# Tuning a minibinder against the heme-degrading monooxygenase HmoB

The target is the ABM domain of HmoB from Bacillus subtilis, and the binder is a 71-residue miniprotein. All structures and binding outcomes here are computed predictions, with nothing measured at the bench.

Target sequence: FAVLNNIAVTQEGRPLFENRFKNRAGKVENEPGFEAIRVLRPLDSDTYVILTLWETESAFQDWQQSGSYKEAHKKRDTSAGIDTTSIF

Starting design: SEEARRRALIRASARRAAKSLLEGKGKVILPDINFTVKEFTLLTRNVALALRAAGYSVEILDASPEEYFAQ

The two are predicted to dock like this:
């Protein structure tokens, strides 16, 4: 079960976004049913593509519900250039 | 062979997913394919190729965290 997401990140937000991935990639790997993550970095645009592999759809749905509260007590401030909604 | 068939399936799925993402879909789900991790890496490469063919330059980020996890 594979999921691909688009995440728009401004140039100003890219260092913060990428640093979060370096630090958090190991944490998502502990989620039940998670198998892999891949990231495509945009070179000439501002949209990342995130690919995640899950053992089952239920595993993804369980993480999606839990993950949405974890980081995303909601950066409403788009000046940082990161949309932290449940896109992921 | 089955391996070649799986690779062709992965390429087709990657092209469809890339097209959907470029058409403005924020999320694409591939529920009908049970990928191994190796096949998922091939999927990722083929998505990047399809995006590049459409004029979107992307780089696959270093998989260092994933390499640690996979061990």
């Amino acid at each position: 079960f594979a999921v691909l997401n688009n995440i728009a990140v401004t140039q100003e937000g890219r260092p913060l976004f990428e640093n979060r991935f370096k630090n958090r990639a190991g944490k998502v790997e502990n989620e039940p049913g998670f198998e892999a993550i891949r990231v495509l970095r945009p070179l000439d645009s501002d949209t990342y593509v995130i690919l995640t592999l899950w053992e089952t759809e239920s595993a993804f749905q369980d993480w999606q519900q839990s993950g949405s509260y974890k980081e995303a007590h909601k950066k409403r401030d788009t000046s940082a250039g990161i949309d932290t909604t449940s896109i992921f | 062979s089955e391996e070649a068939r799986r690779r062709a399936l992965i390429r087709a799925s990657a092209r469809r997913a890339a097209k959907s993402l470029l058409e403005g879909k924020g999320k694409v789900i591939l529920p009908d394919i049970n990928f191994t991790v190796k096949e998922f890496t091939l999927l990722t490469r083929n998505v990047a190729l399809a995006l590049r063919a459409a004029g979107y330059s992307v780089e696959i980020l270093d998989a260092s965290p994933e390499e640690y996890f996979a061990q």

The binder holds the target's sheet by both edges. Its first strand and the preceding loop pair with target Ala2, Leu4 and Asn6, while its second strand and flanking loops pair with target Val39, Arg41 and Leu43. In between, helices lay Leu21, Phe40, Thr44 and Val47 on a largely hydrophobic face that includes target Leu4, Val49, Leu51 and Leu53.

Target residues are always labelled as such; all others are the binder's. Each candidate is made from the running best and compared with it.

## Candidate 1: I29E/V37A

Ile29, on the first strand, rests on target Phe1 and Val3; Val37, on the second helix, grazes target Glu35, Arg38 and Leu53. Computed binding is about level, and neither mutation is kept. Glu29 retains the packing despite nearby target Glu57, while Ala37 has no lasting contact. Neither original side chain seems essential.

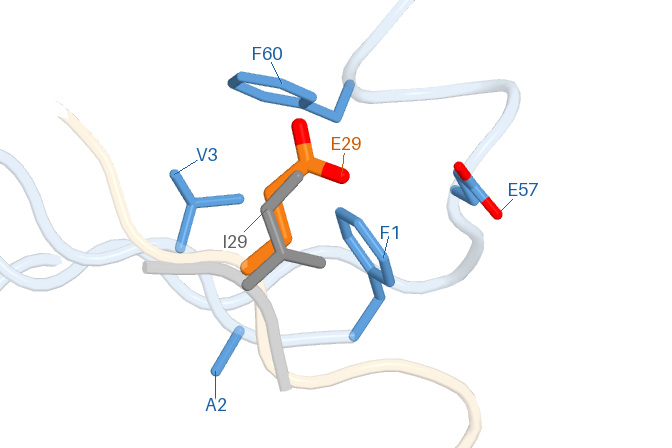
I29E beside target Phe1, Val3 and Glu57, with the old side chain gray, the new one orange and target residues blue. Here and below, any dashes link polar atoms that lie close in one sampled model; a bond that most other predictions lack is treated as absent in the text.

## Candidate 2: K27Q/S57P

Lys27, on the first strand, touches target Val3. Loop residue Ser57 hydrogen-bonds to target Leu43 and Asp44. The calculation slightly favors the pair, making it the running best. Gln27 adds packing on target Asn5; Pro57 keeps the backbone bond to target Leu43 and leans on target Asp44. Closer packing or a stiffer loop could be responsible.

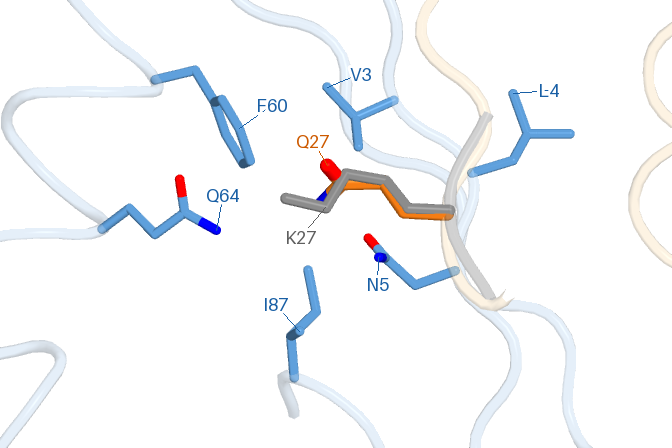
K27Q among target Val3, Asn5 and Phe60.

## Candidate 3: V37R/T41N

On the second helix, Val37 brushes target Arg38 and Leu53, and Thr41 hydrogen-bonds to that arginine. Predicted binding hardly moves, so the running best stands. Arg37 reaches the backbone of target Glu35 and Asn41 preserves threonine's bond. Leu21 loses its bond to target Asn6, possibly offsetting the gains.

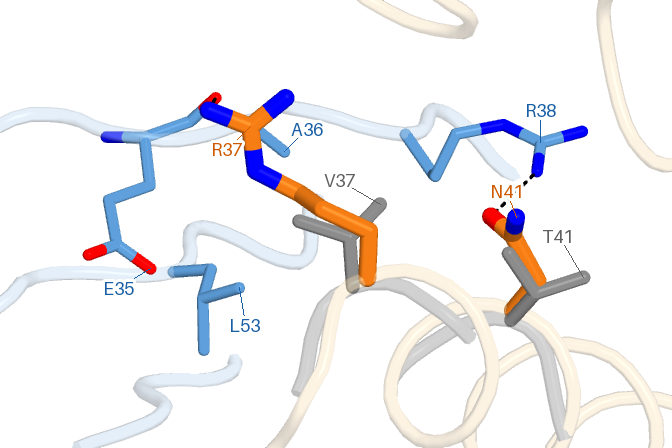
V37R/T41N near target Glu35 and Arg38.

## Candidate 4: F40I/L61E

Phe40 spreads from the second helix over target Ala2, Ala36 to Arg38 and Leu51 to Leu53. Loop residue Leu61 covers target Val39 and Arg41. The calculation has no real preference, and both mutations are dropped. Ile40 touches only target Leu51 and Leu53, and Glu61 only target Val39. The shrinking contacts do not explain the tie.

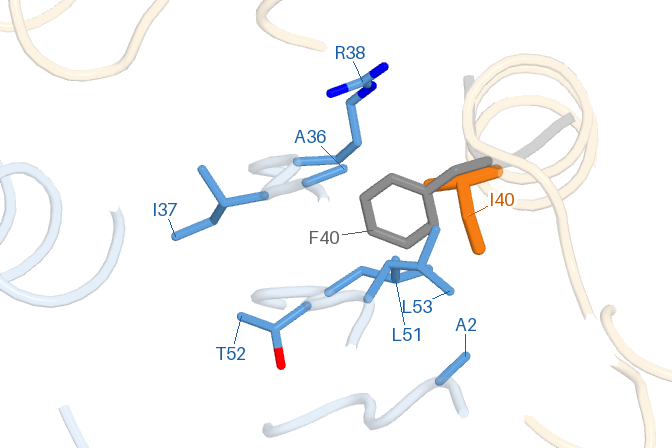
F40I with target Ala36, Leu51 and Leu53.

## Candidate 5: L30I/F40I

Leu30, on the first strand, lies against target Ala2 and Leu4, and Phe40 covers its broad patch of sheet. Computed binding is again comparable, and nothing carries forward. Ile30 keeps the backbone bond to target Ala2 and the contact with target Leu4; Ile40 meets target Arg38, Leu51 and Leu53. An aromatic ring at 40 appears dispensable in this background.

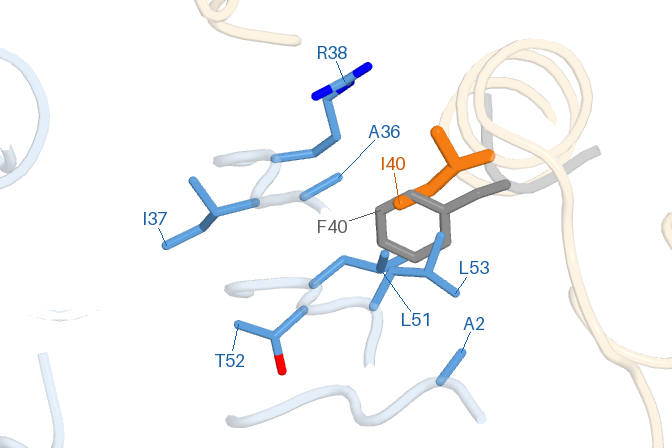
F40I facing target Arg38, Leu51 and Leu53.

## Candidate 6: A54R/Y56R

Ala54, late in the second helix, has no regular target partner; Tyr56, in the following loop, touches target Ser45. This candidate is predicted to bind better and becomes the running best. Arg56 hydrogen-bonds to target Asn6 and the backbone of target Thr47, while Arg54 stays free. A guanidinium group bridging neighboring strands is a plausible cause, although neither mutation is tested alone.

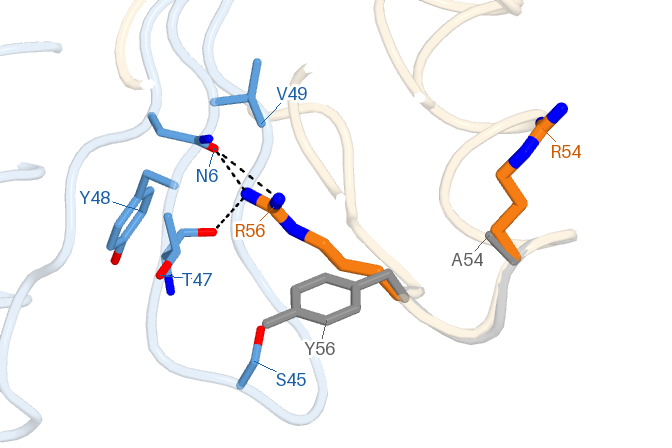
A54R/Y56R with target Asn6, Ser45 and Thr47.

## Candidate 7: L51V/S64Y

Leu51, on the second helix, skims target Leu40 and Val49; loop residue Ser64 has no settled contact. The modelled interface deteriorates, and the pair is discarded. Val51 withdraws from the target, while Tyr64 reaches target Phe21, Glu29 and Ile37. Gln27 and Arg56 lose their bonds to target Asn5 and Thr47, respectively, which may outweigh the new patch.

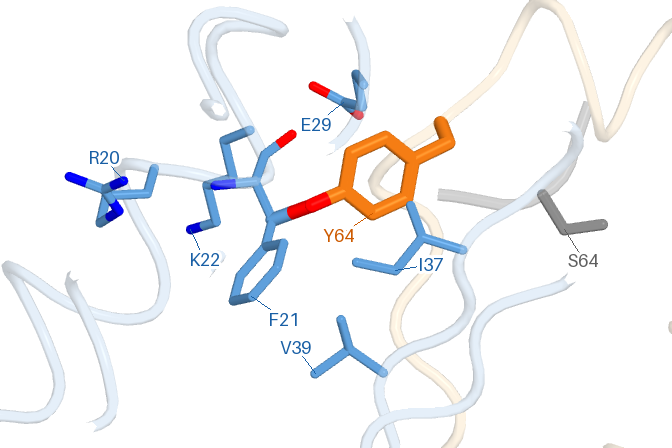
S64Y near target Phe21, Glu29 and Ile37, with the old binder overlaid on the new pose.

## Candidate 8: V37R/E67D

Val37 lies just within reach of target Arg38 and Leu53, and Glu67, on the third helix, holds nothing steadily. Predicted binding is much the same, leaving the running best in place. Arg37 bonds to the backbone of target Glu35. Asp67 forms a salt bridge with target Arg38 but also approaches target Glu29, so attraction and repulsion may cancel.

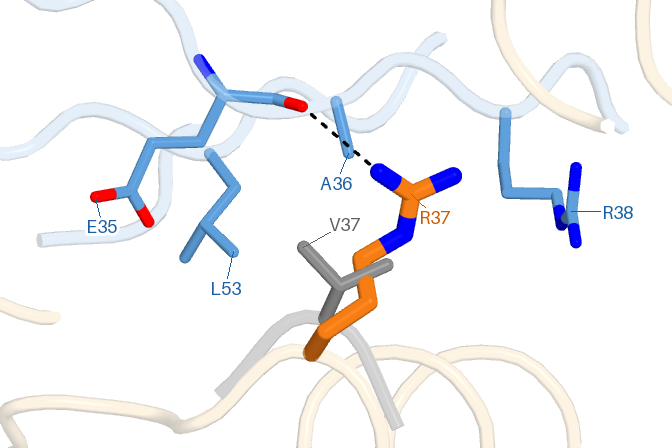
V37R beside target Glu35 and Ala36.

## Candidate 9: G26K/I29K/V37R/R45F

Loop residue Gly26 pairs with target Asn6, and Ile29 covers target Phe1 and Val3. On the second helix, Val37 makes only glancing contacts and Arg45 no steady ones. Computed binding goes up slightly, and all four mutations enter the running best.

Lys26 keeps the backbone pairing and adds a salt bridge to target Asp83. Lys29 retains target Phe1, Arg37 touches target Ala36, and Phe45 stays off the target. The new charge pair is an appealing explanation, but the credit cannot be divided.

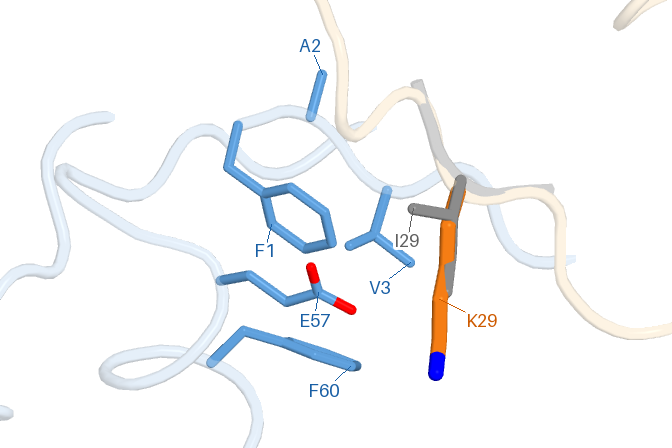
I29K near target Phe1, Val3 and Glu57.

## Candidate 10: K25G/E67D

Lys25, in the loop before the first strand, bonds through its backbone to target Asn6; Glu67 has no stable partner. The calculation disfavors this pair, and it is dropped. Gly25 keeps the bond and Asp67 remains unengaged, but Lys26 loses its bridge to target Asp83. Glycine may loosen the loop that positions that lysine.

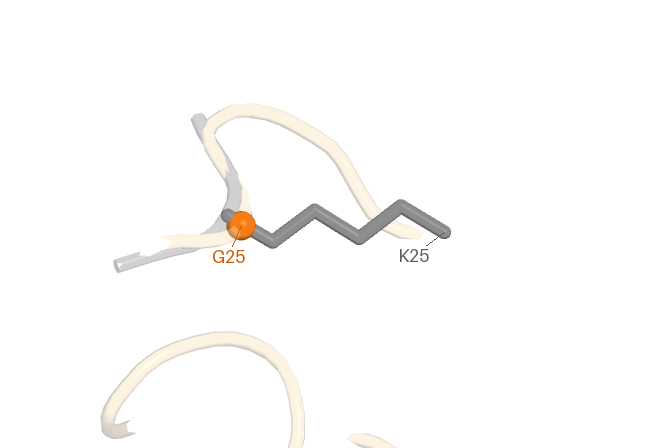
K25G, with no target residue close enough to draw.

## Candidate 11: Q27V/L51W/D62W/E67W

Gln27 hydrogen-bonds to target Asn5 and touches target Val3 and Phe60. Leu51 grazes target Leu40 and Val49, loop residue Asp62 brushes target Arg38, and Glu67 is free. Together the mutations are predicted to diminish binding, and none is kept.

Val27 trades its partners for target Ile87. Trp51 meets target Val49, Trp62 reaches target Phe21, Arg24 and Val39, and Trp67 finds nothing steady. Leu21 loses its packing on target Leu4, Asn6 and Val49, perhaps crowded out by Trp51.

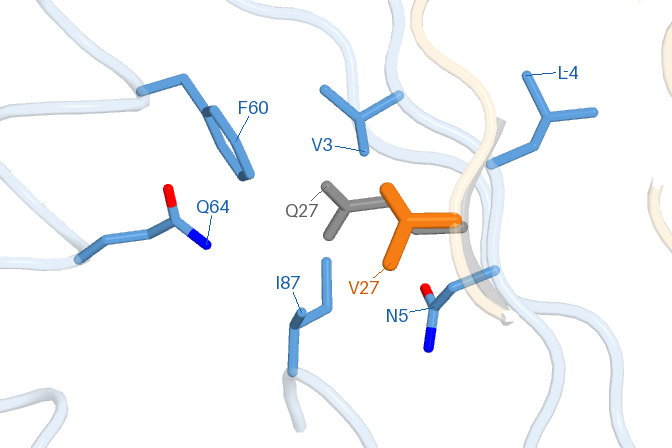
Q27V with target Val3, Asn5 and Ile87.

## Candidate 12: F40L/L61K

Phe40 sits over target Ala36, Arg38 and Leu51 to Leu53; Leu61 touches target Glu18, Val39 and Arg41. Computed binding goes down, so the running best stays. Leu40 preserves most of the packing. Lys61 puts positive charge beside target Arg41, whose salt bridge with Glu59 disappears, suggesting that repulsion contributes.

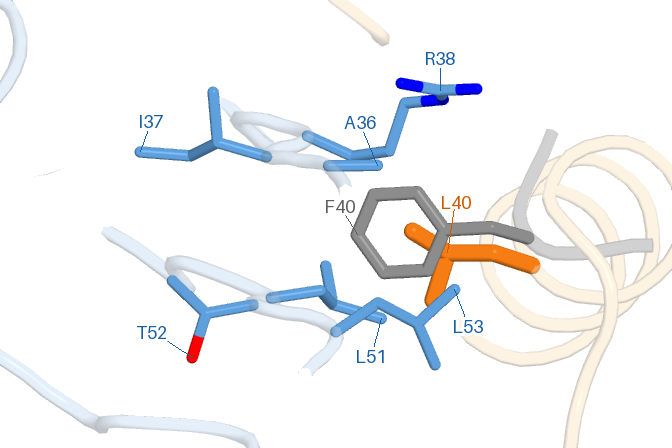
F40L over target Ala36, Arg38 and Leu53.

## Candidate 13: P31G/I33V

In the loop after the first strand, Pro31 rests against target Phe1 and Ile33 only just reaches it. The modelled interface is about as good as before, and the mutations are set aside. Both new residues merely brush target Phe1, so close packing from this loop seems to matter little.

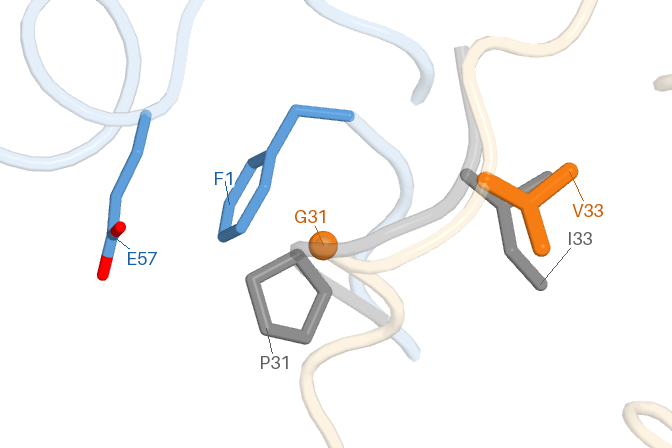
P31G/I33V near target Phe1 and Glu57.

## Candidate 14: V28W/E59Y

Val28 pairs with the backbone of target Leu4. Glu59, on the second strand, makes backbone and ionic bonds with target Arg41 and touches target Leu43. Predicted binding holds steady, and neither mutation is adopted. Both backbone pairings survive, and Tyr59 lies against the arginine. That packing, or a new salt bridge from Lys29 to target Glu57, may compensate for the lost charge pair.

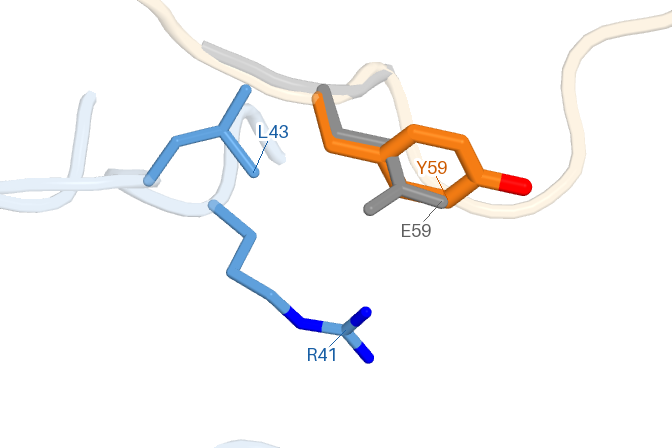
E59Y alongside target Arg41 and Leu43.

## Candidate 15: K25E/K26G/Q27K/E59A

The backbones of Lys25 and Lys26 hold target Asn6, while the side chains of Lys26, Gln27 and Glu59 bond to target Asp83, Asn5 and Arg41, respectively. This candidate is predicted to bind worse and is discarded. The backbone bonds persist, but both salt bridges vanish, and Lys27 touches target Asn5 without bonding. The combined polar losses probably account for the decline.

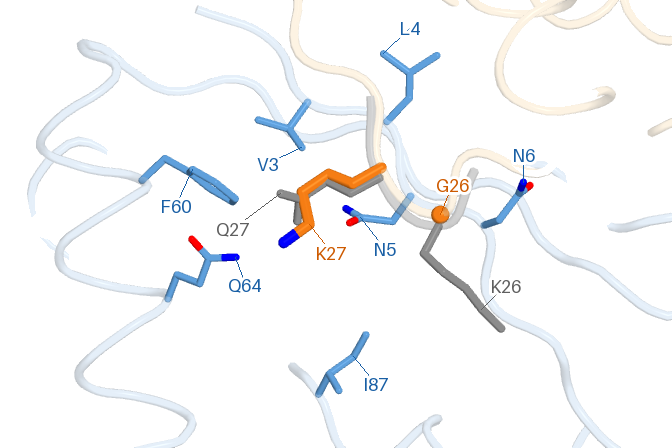
K26G/Q27K with target Val3, Asn5 and Asn6.

## Candidate 16: Q27H/F40V

Gln27 lies against target Val3 and Phe60 while bonding to target Asn5; Phe40 covers the patch around target Leu51. The pair is disfavored by the calculation and goes no further. His27 keeps only the hydrogen bond, and Val40 reaches only target Arg38 and Leu53. Thinner packing at both sites may be the cost, along with Lys26's lost salt bridge.

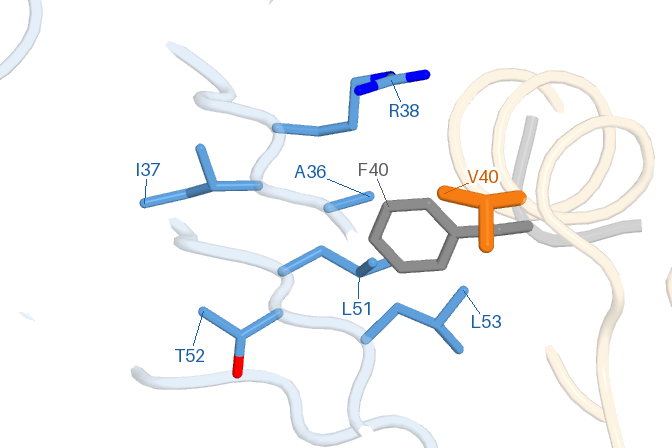
F40V facing target Arg38, Leu51 and Leu53.

## Candidate 17: Q27N/K29M

Along the first strand, Gln27 engages target Val3, Asn5 and Phe60, and Lys29 touches target Phe1. Computed binding probably goes down, and the running best is retained. Asn27 still bonds to target Asn5 but gives up the packing, which Met29 takes over. Glutamine's extra length may matter, though that inference is tentative.

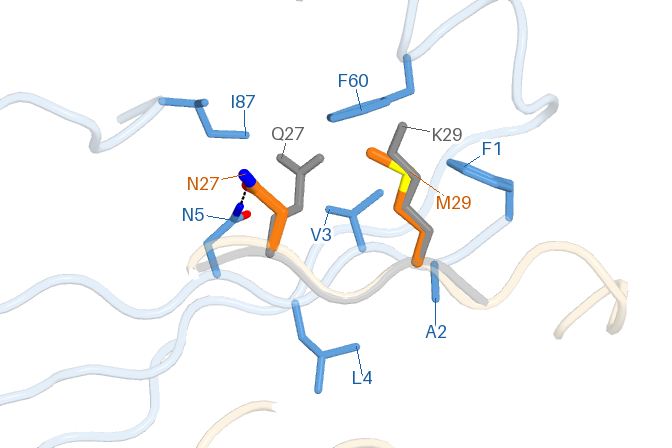
Q27N/K29M among target Phe1, Val3, Asn5 and Phe60.

## Candidate 18: V47Y/I60D

Val47, on the second helix, contacts target Leu4; Ile60, on the second strand, contacts target Leu40. These mutations are predicted to diminish binding and are dropped. Tyr47 spreads over target Leu4, Leu40 and Val49, while Leu21 loses target Leu4 and Val49. Asp60 gains a salt bridge to target Arg38 but remains against target Leu40. Crowding and a partly buried charge are both plausible penalties.

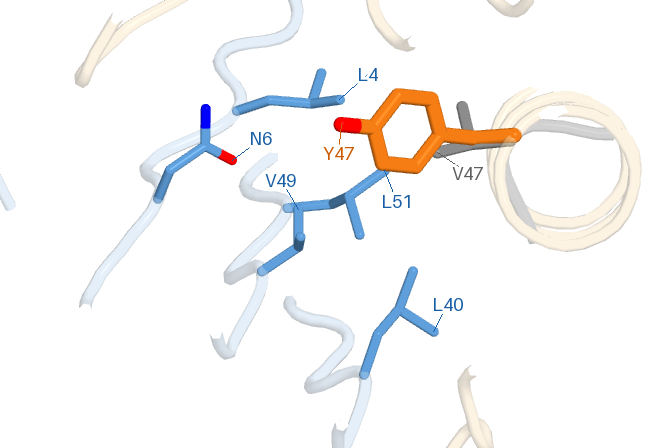
V47Y over target Leu4, Leu40 and Val49.

## Candidate 19: T44E/P57M

Thr44, midway along the second helix, sits on target Arg38 and Leu51; Pro57 adjoins target Leu43 and Asp44. The modelled interface deteriorates, so neither mutation is kept. Glu44 adds a salt bridge to target Arg38, and Met57 a backbone bond to target Asp44. Placing a carboxylate against target Leu40 and Leu51, or losing proline's rigidity, may cost more than these bonds return.

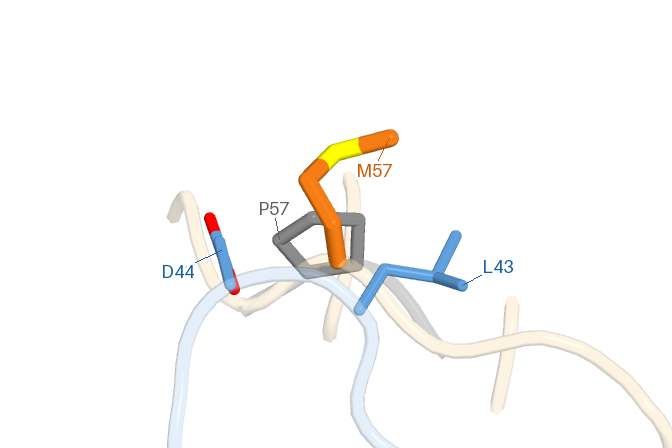
P57M beside target Leu43 and Asp44.

## The overall best

Candidate 9 is the overall best, carrying G26K/K27Q/I29K/V37R/R45F/A54R/Y56R/S57P. It is predicted to bind far better than the starting design, with moderate confidence in the modelled interface.

Final sequence: SEEARRRALIRASARRAAKSLLEGKKQVKLPDINFTRKEFTLLTFNVALALRARGRPVEILDASPEEYFAQ

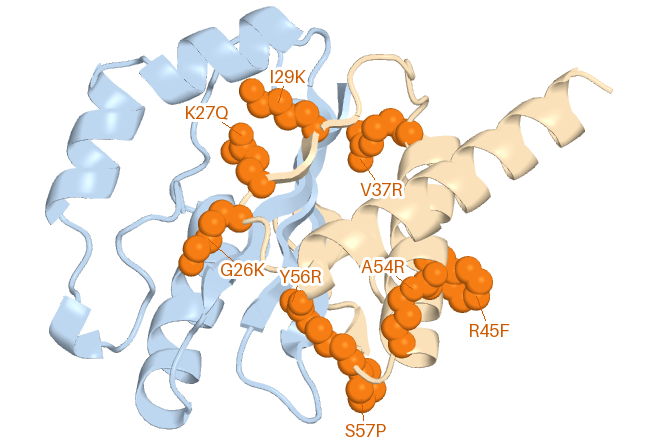
The final complex, with the target pale blue, the binder pale orange and side chains that differ from the start as orange spheres.

## What this target wants from a binder

The predictions favor backbone pairing along both edges of the target's sheet, through binder positions 26, 28 and 30 on one side and 57, 59 and 61 on the other. Between them, Leu21, Leu30, Phe40, Thr44, Val47, Val58 and Ile60 supply uncharged, mostly hydrophobic cover. Position 40 tolerates isoleucine, whereas leucine and valine appear only in disfavored pairs.

Around the rim, the favored designs use long polar side chains: Lys26 for target Asp83, Gln27 for target Asn5, Arg56 for target Asn6 and Thr47, and Glu59 for target Arg41, where tyrosine also appears acceptable. Proline suits the loop at 57. Because mutations arrive in groups, these individual preferences are inferences.

The predictions argue against bulky aromatics at 47 and 51, acids at 44 and 60, positive charge at 61, glycine at 25 and replacing Gln27. An added contact or salt bridge is not enough for a computed gain, especially when established contacts give way.